# Mutating a minibinder against CcmA

A glutamate on a short loop between two strands is the landmark of this site on CcmA, a cell shape determination protein from the Bacteroidota/Chlorobiota group. All structures and binding outcomes here were predicted by computer, not measured.

Target sequence: MSIITAGTICEGKLRSPGSIRIEGRIVGEIVAAQTVSIGSSGEVEGNVSAKTVTVGGKVSGGVLAQEKLVFESKAVVRGDVRAAKLVIDEGALFDGKCIMSDSKGMPSQIGSEVKPDLRRPDQK

Starting 84-residue minibinder: GRPILALRIRERIEGEPMTIRMEPAIFSSAAAARRHYRRERRRFLAEVARRARGNPELLRRHRRLVETAFRIYRQNIEAAERAQ

That glutamate is the target's Glu90. The binder's second strand paired with the target from Leu86 to Glu90, while its second helix ran past Glu90 and along the target strand from Phe94 to Met100. Every mutation was made in the binder, always on the running best, which at first was the starting design.

## Glu23 to Val and Glu81 to Tyr

This double mutant was predicted to bind much more weakly. On the second strand, Glu23 had only grazed the target's Ala84, Lys85 and Met100, and valine made no lasting contact. Helix position 81 engaged nothing either way. The binder adopted a different pose, which these sparse contacts did not explain.

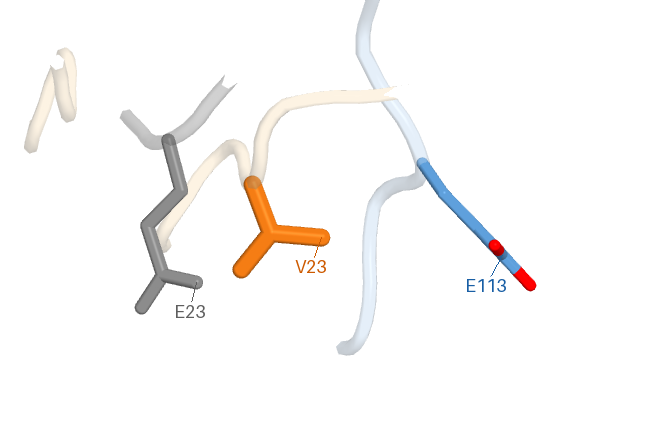
Glu23 to Val near target Glu113, with the old binder laid onto the new pose (old side chain gray, new orange, target residues blue). Only one of the repeated predictions is pictured each time, with dashes for its possible hydrogen bonds; the text counts only contacts that most of the models share.

## Met22 to Leu

Leucine left predicted binding about the same. Although the pose shifted, it kept methionine's backbone hydrogen bond and packing with the target's Leu86, suggesting that either hydrophobic side chain suited this strand position. Met22 stayed.

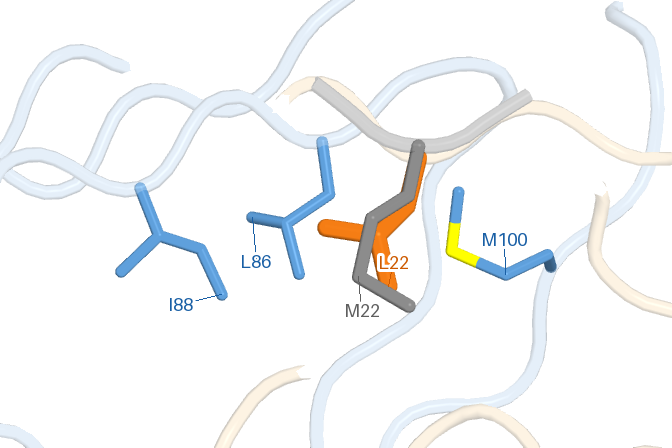
Met22 to Leu beside target Leu86, Ile88 and Met100.

## Gln75 to Phe

The Phe75 mutant was predicted to bind about as tightly as the running best, and was not kept. From the second helix, glutamine had hydrogen-bonded to the backbone of the target's Gly96 and Cys98. Phenylalanine lost those bonds but still lay against target Lys97, where its ring may have compensated.

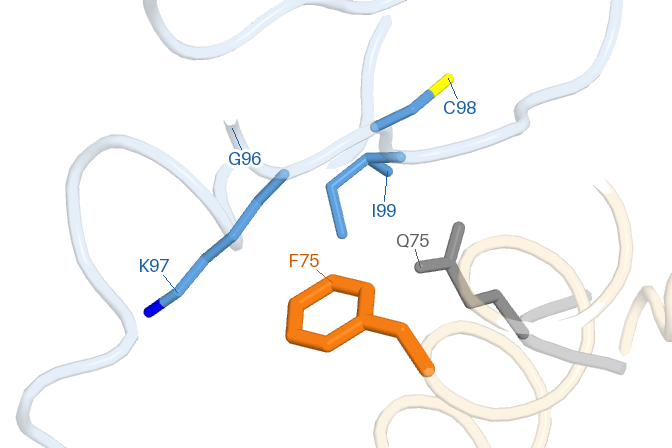
Gln75 to Phe with target Gly96, Lys97, Cys98 and Ile99.

## Asn76 to Thr

With threonine at helix position 76, the design was predicted to bind more weakly. Asparagine had bonded to the target backbone at Cys98 and Met100 and touched Ile99 and Met100. Threonine held only Met100, in a shifted pose. An amide can both donate and accept hydrogen bonds along a strand edge, a span the shorter threonine probably could not cover.

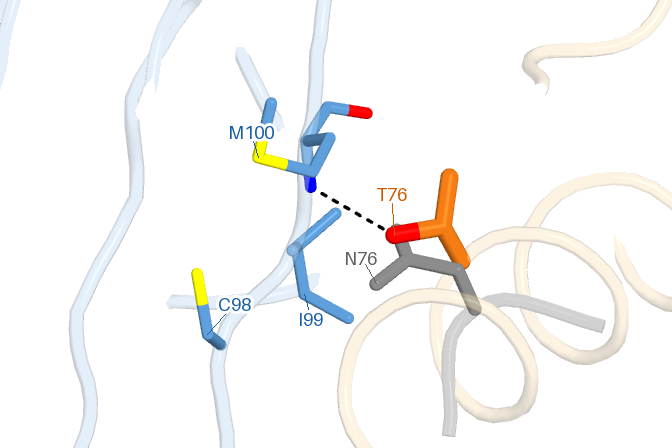
Asn76 to Thr with target Cys98, Ile99 and Met100.

## Arg71 to Asp

The Asp71 mutant was predicted to bind more weakly. Arginine had reached from the helix to the backbone of the target's Phe94 and Gly96. Aspartate found no stable partner, plausibly because it is short and cannot donate hydrogen bonds to carbonyls. The binder's Arg61 also stopped packing against target Glu90.

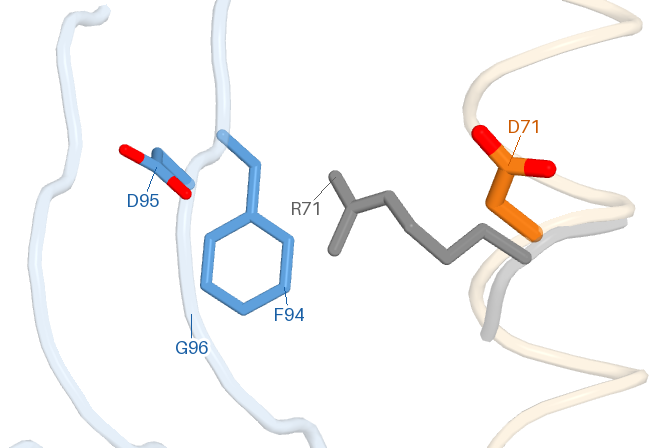
Arg71 to Asp with target Phe94, Asp95 and Gly96.

## Gln75 to Leu

Leucine here gave a design predicted to bind more weakly. The pose shifted, and both the bonds to the target backbone and the packing against its Lys97 disappeared. Since phenylalanine had been tolerated without those bonds, losing contact altogether was the likelier problem.

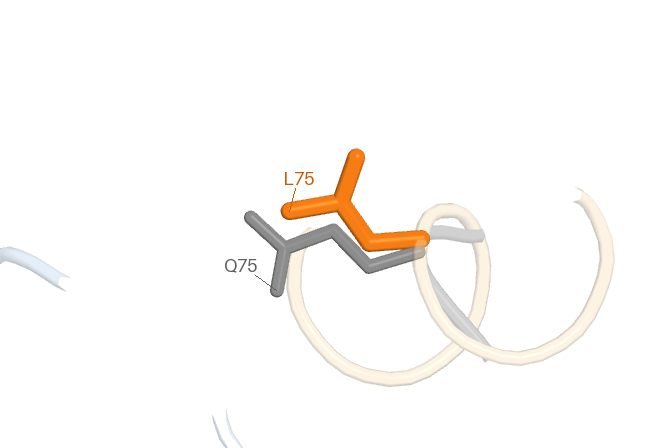
Gln75 to Leu, with the old binder laid onto the new pose and no target residue near enough to draw.

## Leu5 to Tyr and Asn76 to Glu

Together these made a mutant predicted to bind far more weakly, and it could not be placed reliably on the target. Leu5, on the first strand, had made no persistent target contact, whereas Asn76 had bonded to target Cys98 and Met100. That made Glu76 the natural suspect, but Tyr5 could also have disturbed the binder's fold.

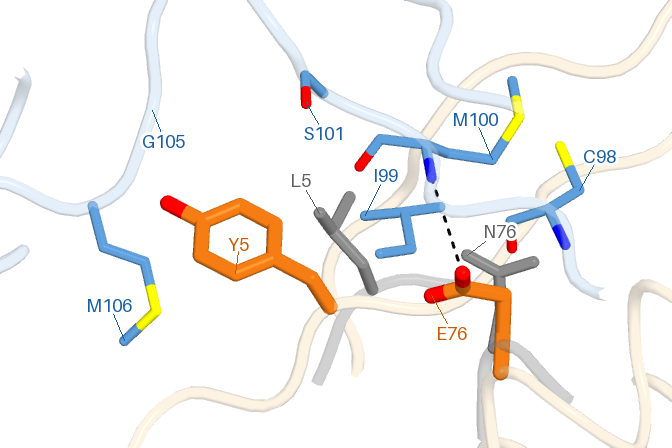
Asn76 to Glu and Leu5 to Tyr, with target Cys98 through Ser101, Gly105 and Met106.

## Met18 to Pro and Thr19 to Arg

This double mutant was predicted to bind more tightly and became the running best. Pro18 kept a backbone hydrogen bond with the target's Glu90 and traded methionine's other bond to it for packing. Where Thr19 had hydrogen-bonded to target Asp89, Arg19 formed a salt bridge and lay across Val87 and Asp89. A positive charge should suit this acidic patch, but the pose shifted and neither mutation was tested alone.

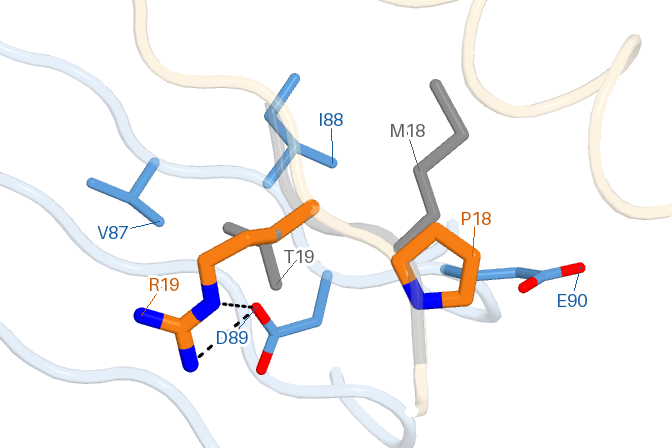
Met18 to Pro and Thr19 to Arg along target Val87 through Glu90, with the old binder laid onto the new pose.

## Leu65 to Phe

Carrying Phe65, the binder was predicted to bind much more weakly. Leucine had rested against the target's Ile88 and Glu90. Phenylalanine touched Asp89 too, but the pose moved and the binder's Arg61 lost its packing on Glu90. The rigid ring was probably too bulky for this helix position.

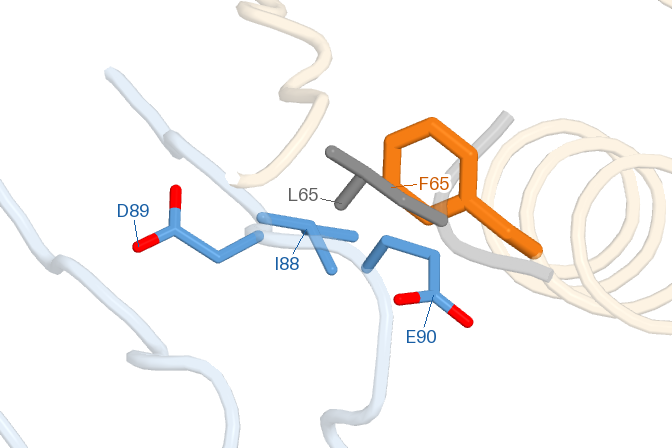
Leu65 to Phe against target Ile88, Asp89 and Glu90.

## Arg21 to Glu

Reversing this strand charge produced a mutant predicted to bind more tightly, and Glu21 was carried forward. Arginine had touched the target's Val87 while sitting near its positively charged Lys68. Glutamate kept the Val87 contact and added packing and a salt bridge with target Lys85. Replacing repulsion with attraction apparently outweighed the loss of binder Gln75's bond to target Gly96.

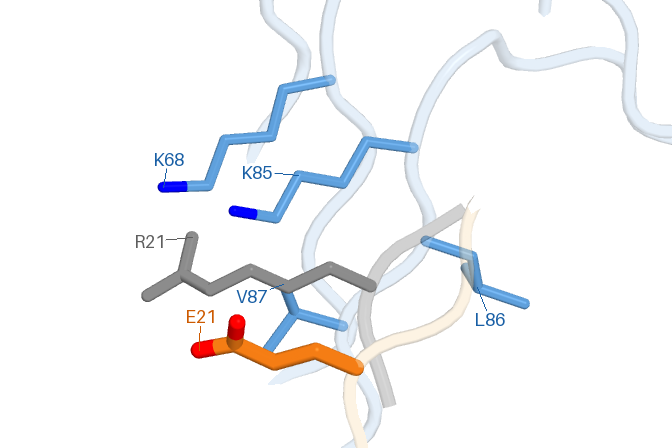
Arg21 to Glu with target Lys68, Lys85, Leu86 and Val87.

## Ile20 to Glu

The Glu20 mutant was predicted to bind far more weakly, with no dependable binding arrangement. Isoleucine had paired backbone to backbone with the target's Ile88. Glutamate could in principle do likewise, so the hydrophobic, strand-favoring side chain had probably helped hold the strand in place.

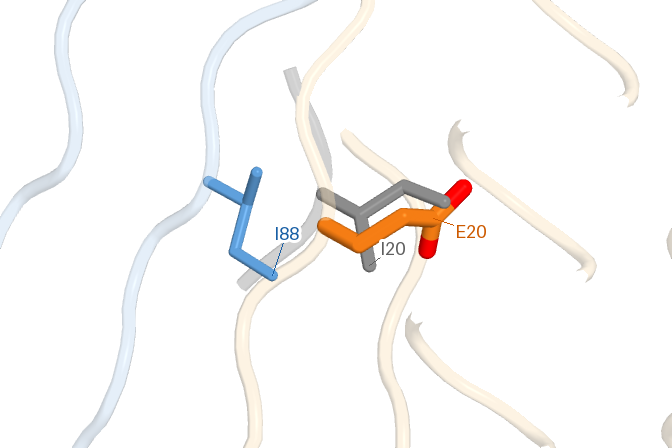
Ile20 to Glu beside target Ile88.

## Asn76 to Phe

With phenylalanine at 76, the design was predicted to bind much more weakly. The ring still touched the target's Met100 but could not hydrogen-bond to the backbone there or at Cys98. Neighboring binder residue Gln75 also let go of target Lys97 and Cys98. Packing seemed a poor substitute for this amide.

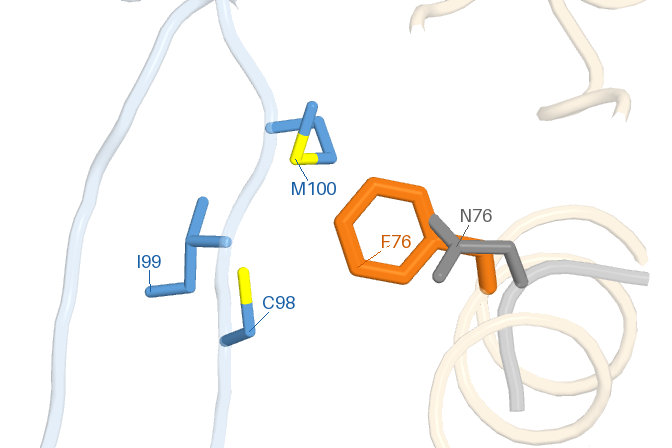
Asn76 to Phe with target Cys98, Ile99 and Met100.

## Pro24 to Phe and Asn76 to Thr

The combination was predicted to bind far more weakly. Pro24 had sat against the target's Met100 and Ser101, whereas Phe24 touched Ser101 and Asp102 and gained a backbone bond with Ala84. Thr76 made none of asparagine's hydrogen bonds, and binder Glu21 lost its salt bridge to target Lys85. Thr76 alone had hurt an earlier design, so Phe24's share remained unclear.

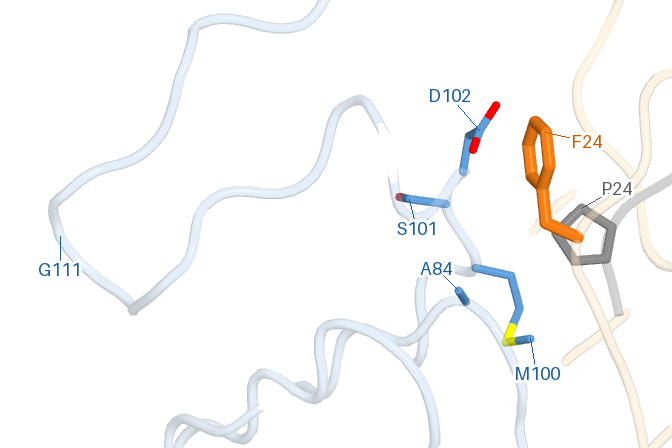
Pro24 to Phe with target Ala84, Met100, Ser101 and Asp102.

## Arg61 to Gln

Predicted binding hardly changed with glutamine, and Arg61 was retained. Both side chains leaned on the target's Glu90, although in the mutant the pose shifted and binder His62 lost its hydrogen bond to that glutamate. A positive charge appeared dispensable at this helix position.

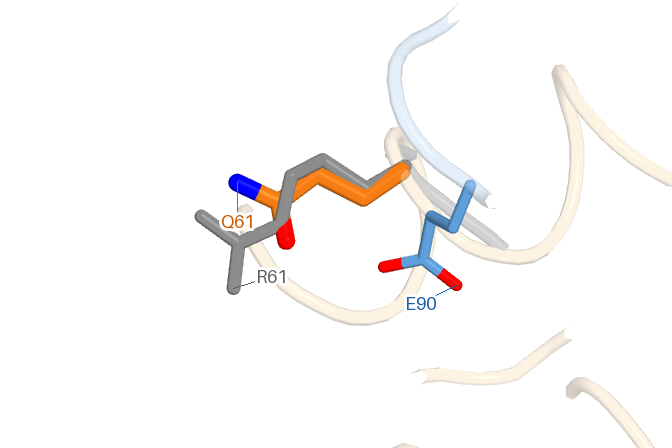
Arg61 to Gln beside target Glu90, with the old binder laid onto the new pose.

## Arg71 to Pro

The Pro71 mutant was predicted to bind much more weakly. Like aspartate, proline gave up the bonds to the target's Phe94 and Gly96, but now binder Gln75 also lost target Lys97 and Cys98. Proline's tendency to distort helices may account for the larger penalty.

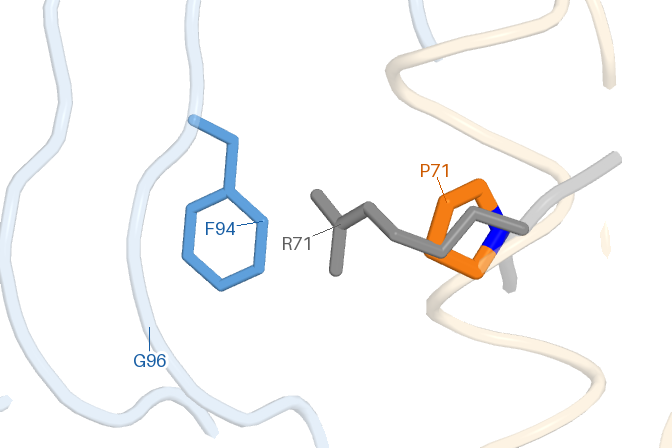
Arg71 to Pro with target Phe94 and Gly96.

## Leu65 to Ala

Trimmed to alanine here, the design was predicted to bind far more weakly. Leucine's packing against the target's Ile88 and Glu90 dwindled to a glancing touch. Binder Pro18 also came away from Glu90, and binder Pro24 from target Ser101. Taken with the phenylalanine result, this suggested a space that had to be filled without crowding.

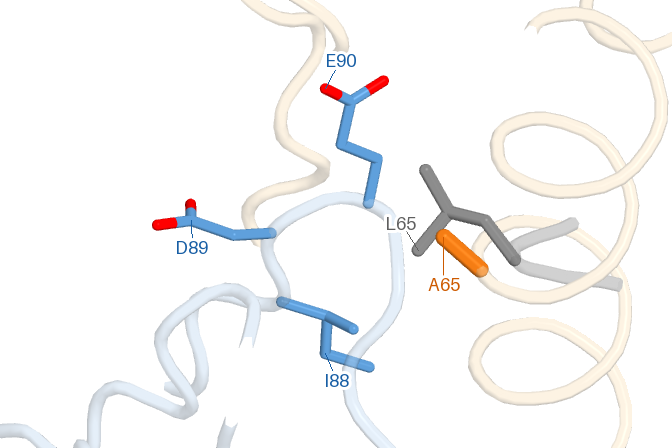
Leu65 to Ala with target Ile88, Asp89 and Glu90.

## Pro17 to Lys

The Lys17 mutant was predicted to bind more tightly and took over as the running best. Proline had packed against the target's Asp89, while lysine only brushed its Ser73 and Glu90. Binder Gln75 regained its bond to target Gly96, but Arg19 and Asn76 lost packing on target Asp89 and Met100, respectively. Positive charge near the acidic loop may have helped, though the contacts gave no clear explanation.

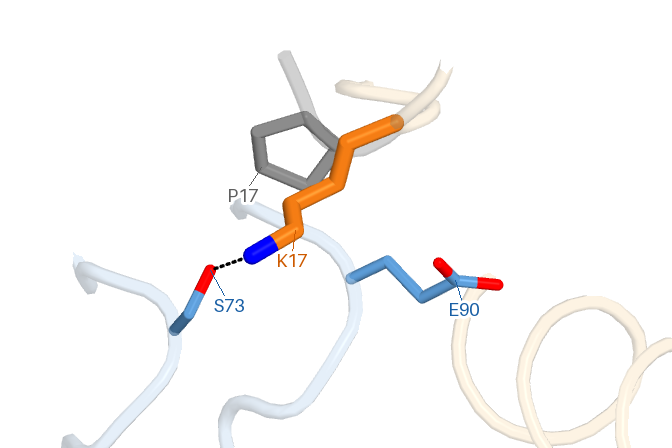
Pro17 to Lys near target Ser73 and Glu90, with the old binder laid onto the new pose.

## Leu65 to Met

Methionine made little difference to predicted binding, so Leu65 stayed. It preserved the contacts with the target's Ile88 and Glu90 and added Asp89, while in the shifted pose binder Arg51 formed a salt bridge with Glu90. A flexible chain of about leucine's size apparently fitted where alanine and phenylalanine had not.

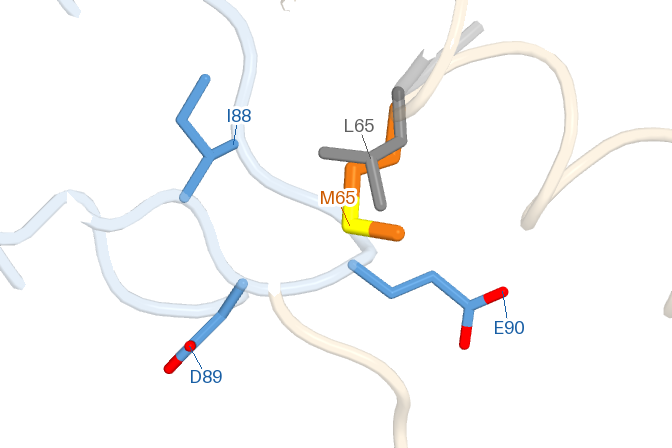
Leu65 to Met against target Ile88, Asp89 and Glu90.

## The resulting design

The best design overall combined Pro17 to Lys, Met18 to Pro, Thr19 to Arg and Arg21 to Glu. It was predicted to bind much more tightly than the start, with a confidently modelled interface.

Final sequence: GRPILALRIRERIEGEKPRIEMEPAIFSSAAAARRHYRRERRRFLAEVARRARGNPELLRRHRRLVETAFRIYRQNIEAAERAQ

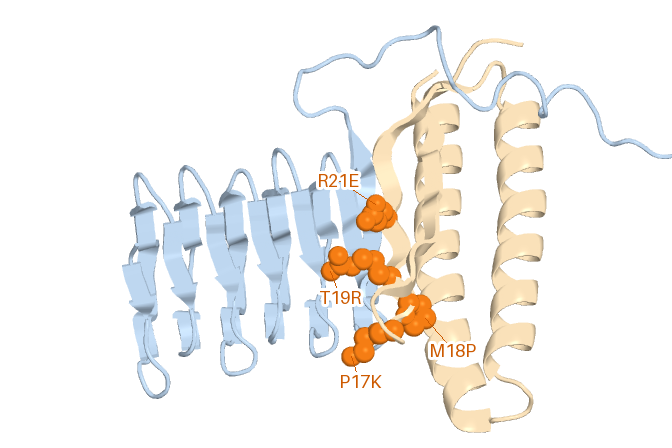
The final complex, with the target pale blue, the binder pale orange and the side chains that differ from the start as orange spheres.

## What CcmA wants from a binder

The predictions favored a binder strand that paired through positions 18, 20 and 22 with the target's Glu90, Ile88 and Leu86, keeping isoleucine at 20 and methionine or leucine at 22. Every gain came on this strand and included a charge matched to the target: glutamate at 21 beside Lys85, arginine at 19 (tested only with Pro18) beside Asp89 and, less clearly explained, lysine at 17.

On the binder's helix, they favored a medium-sized hydrophobic residue at 65, with Arg71 and Asn76 hydrogen-bonding to the target backbone. Position 75 accepted glutamine or phenylalanine but fared worse with leucine, and 61 accepted arginine or glutamine. The changes to avoid were an acidic residue at 20, a tiny or aromatic one at 65, aspartate or proline at 71, and giving up the amide at 76.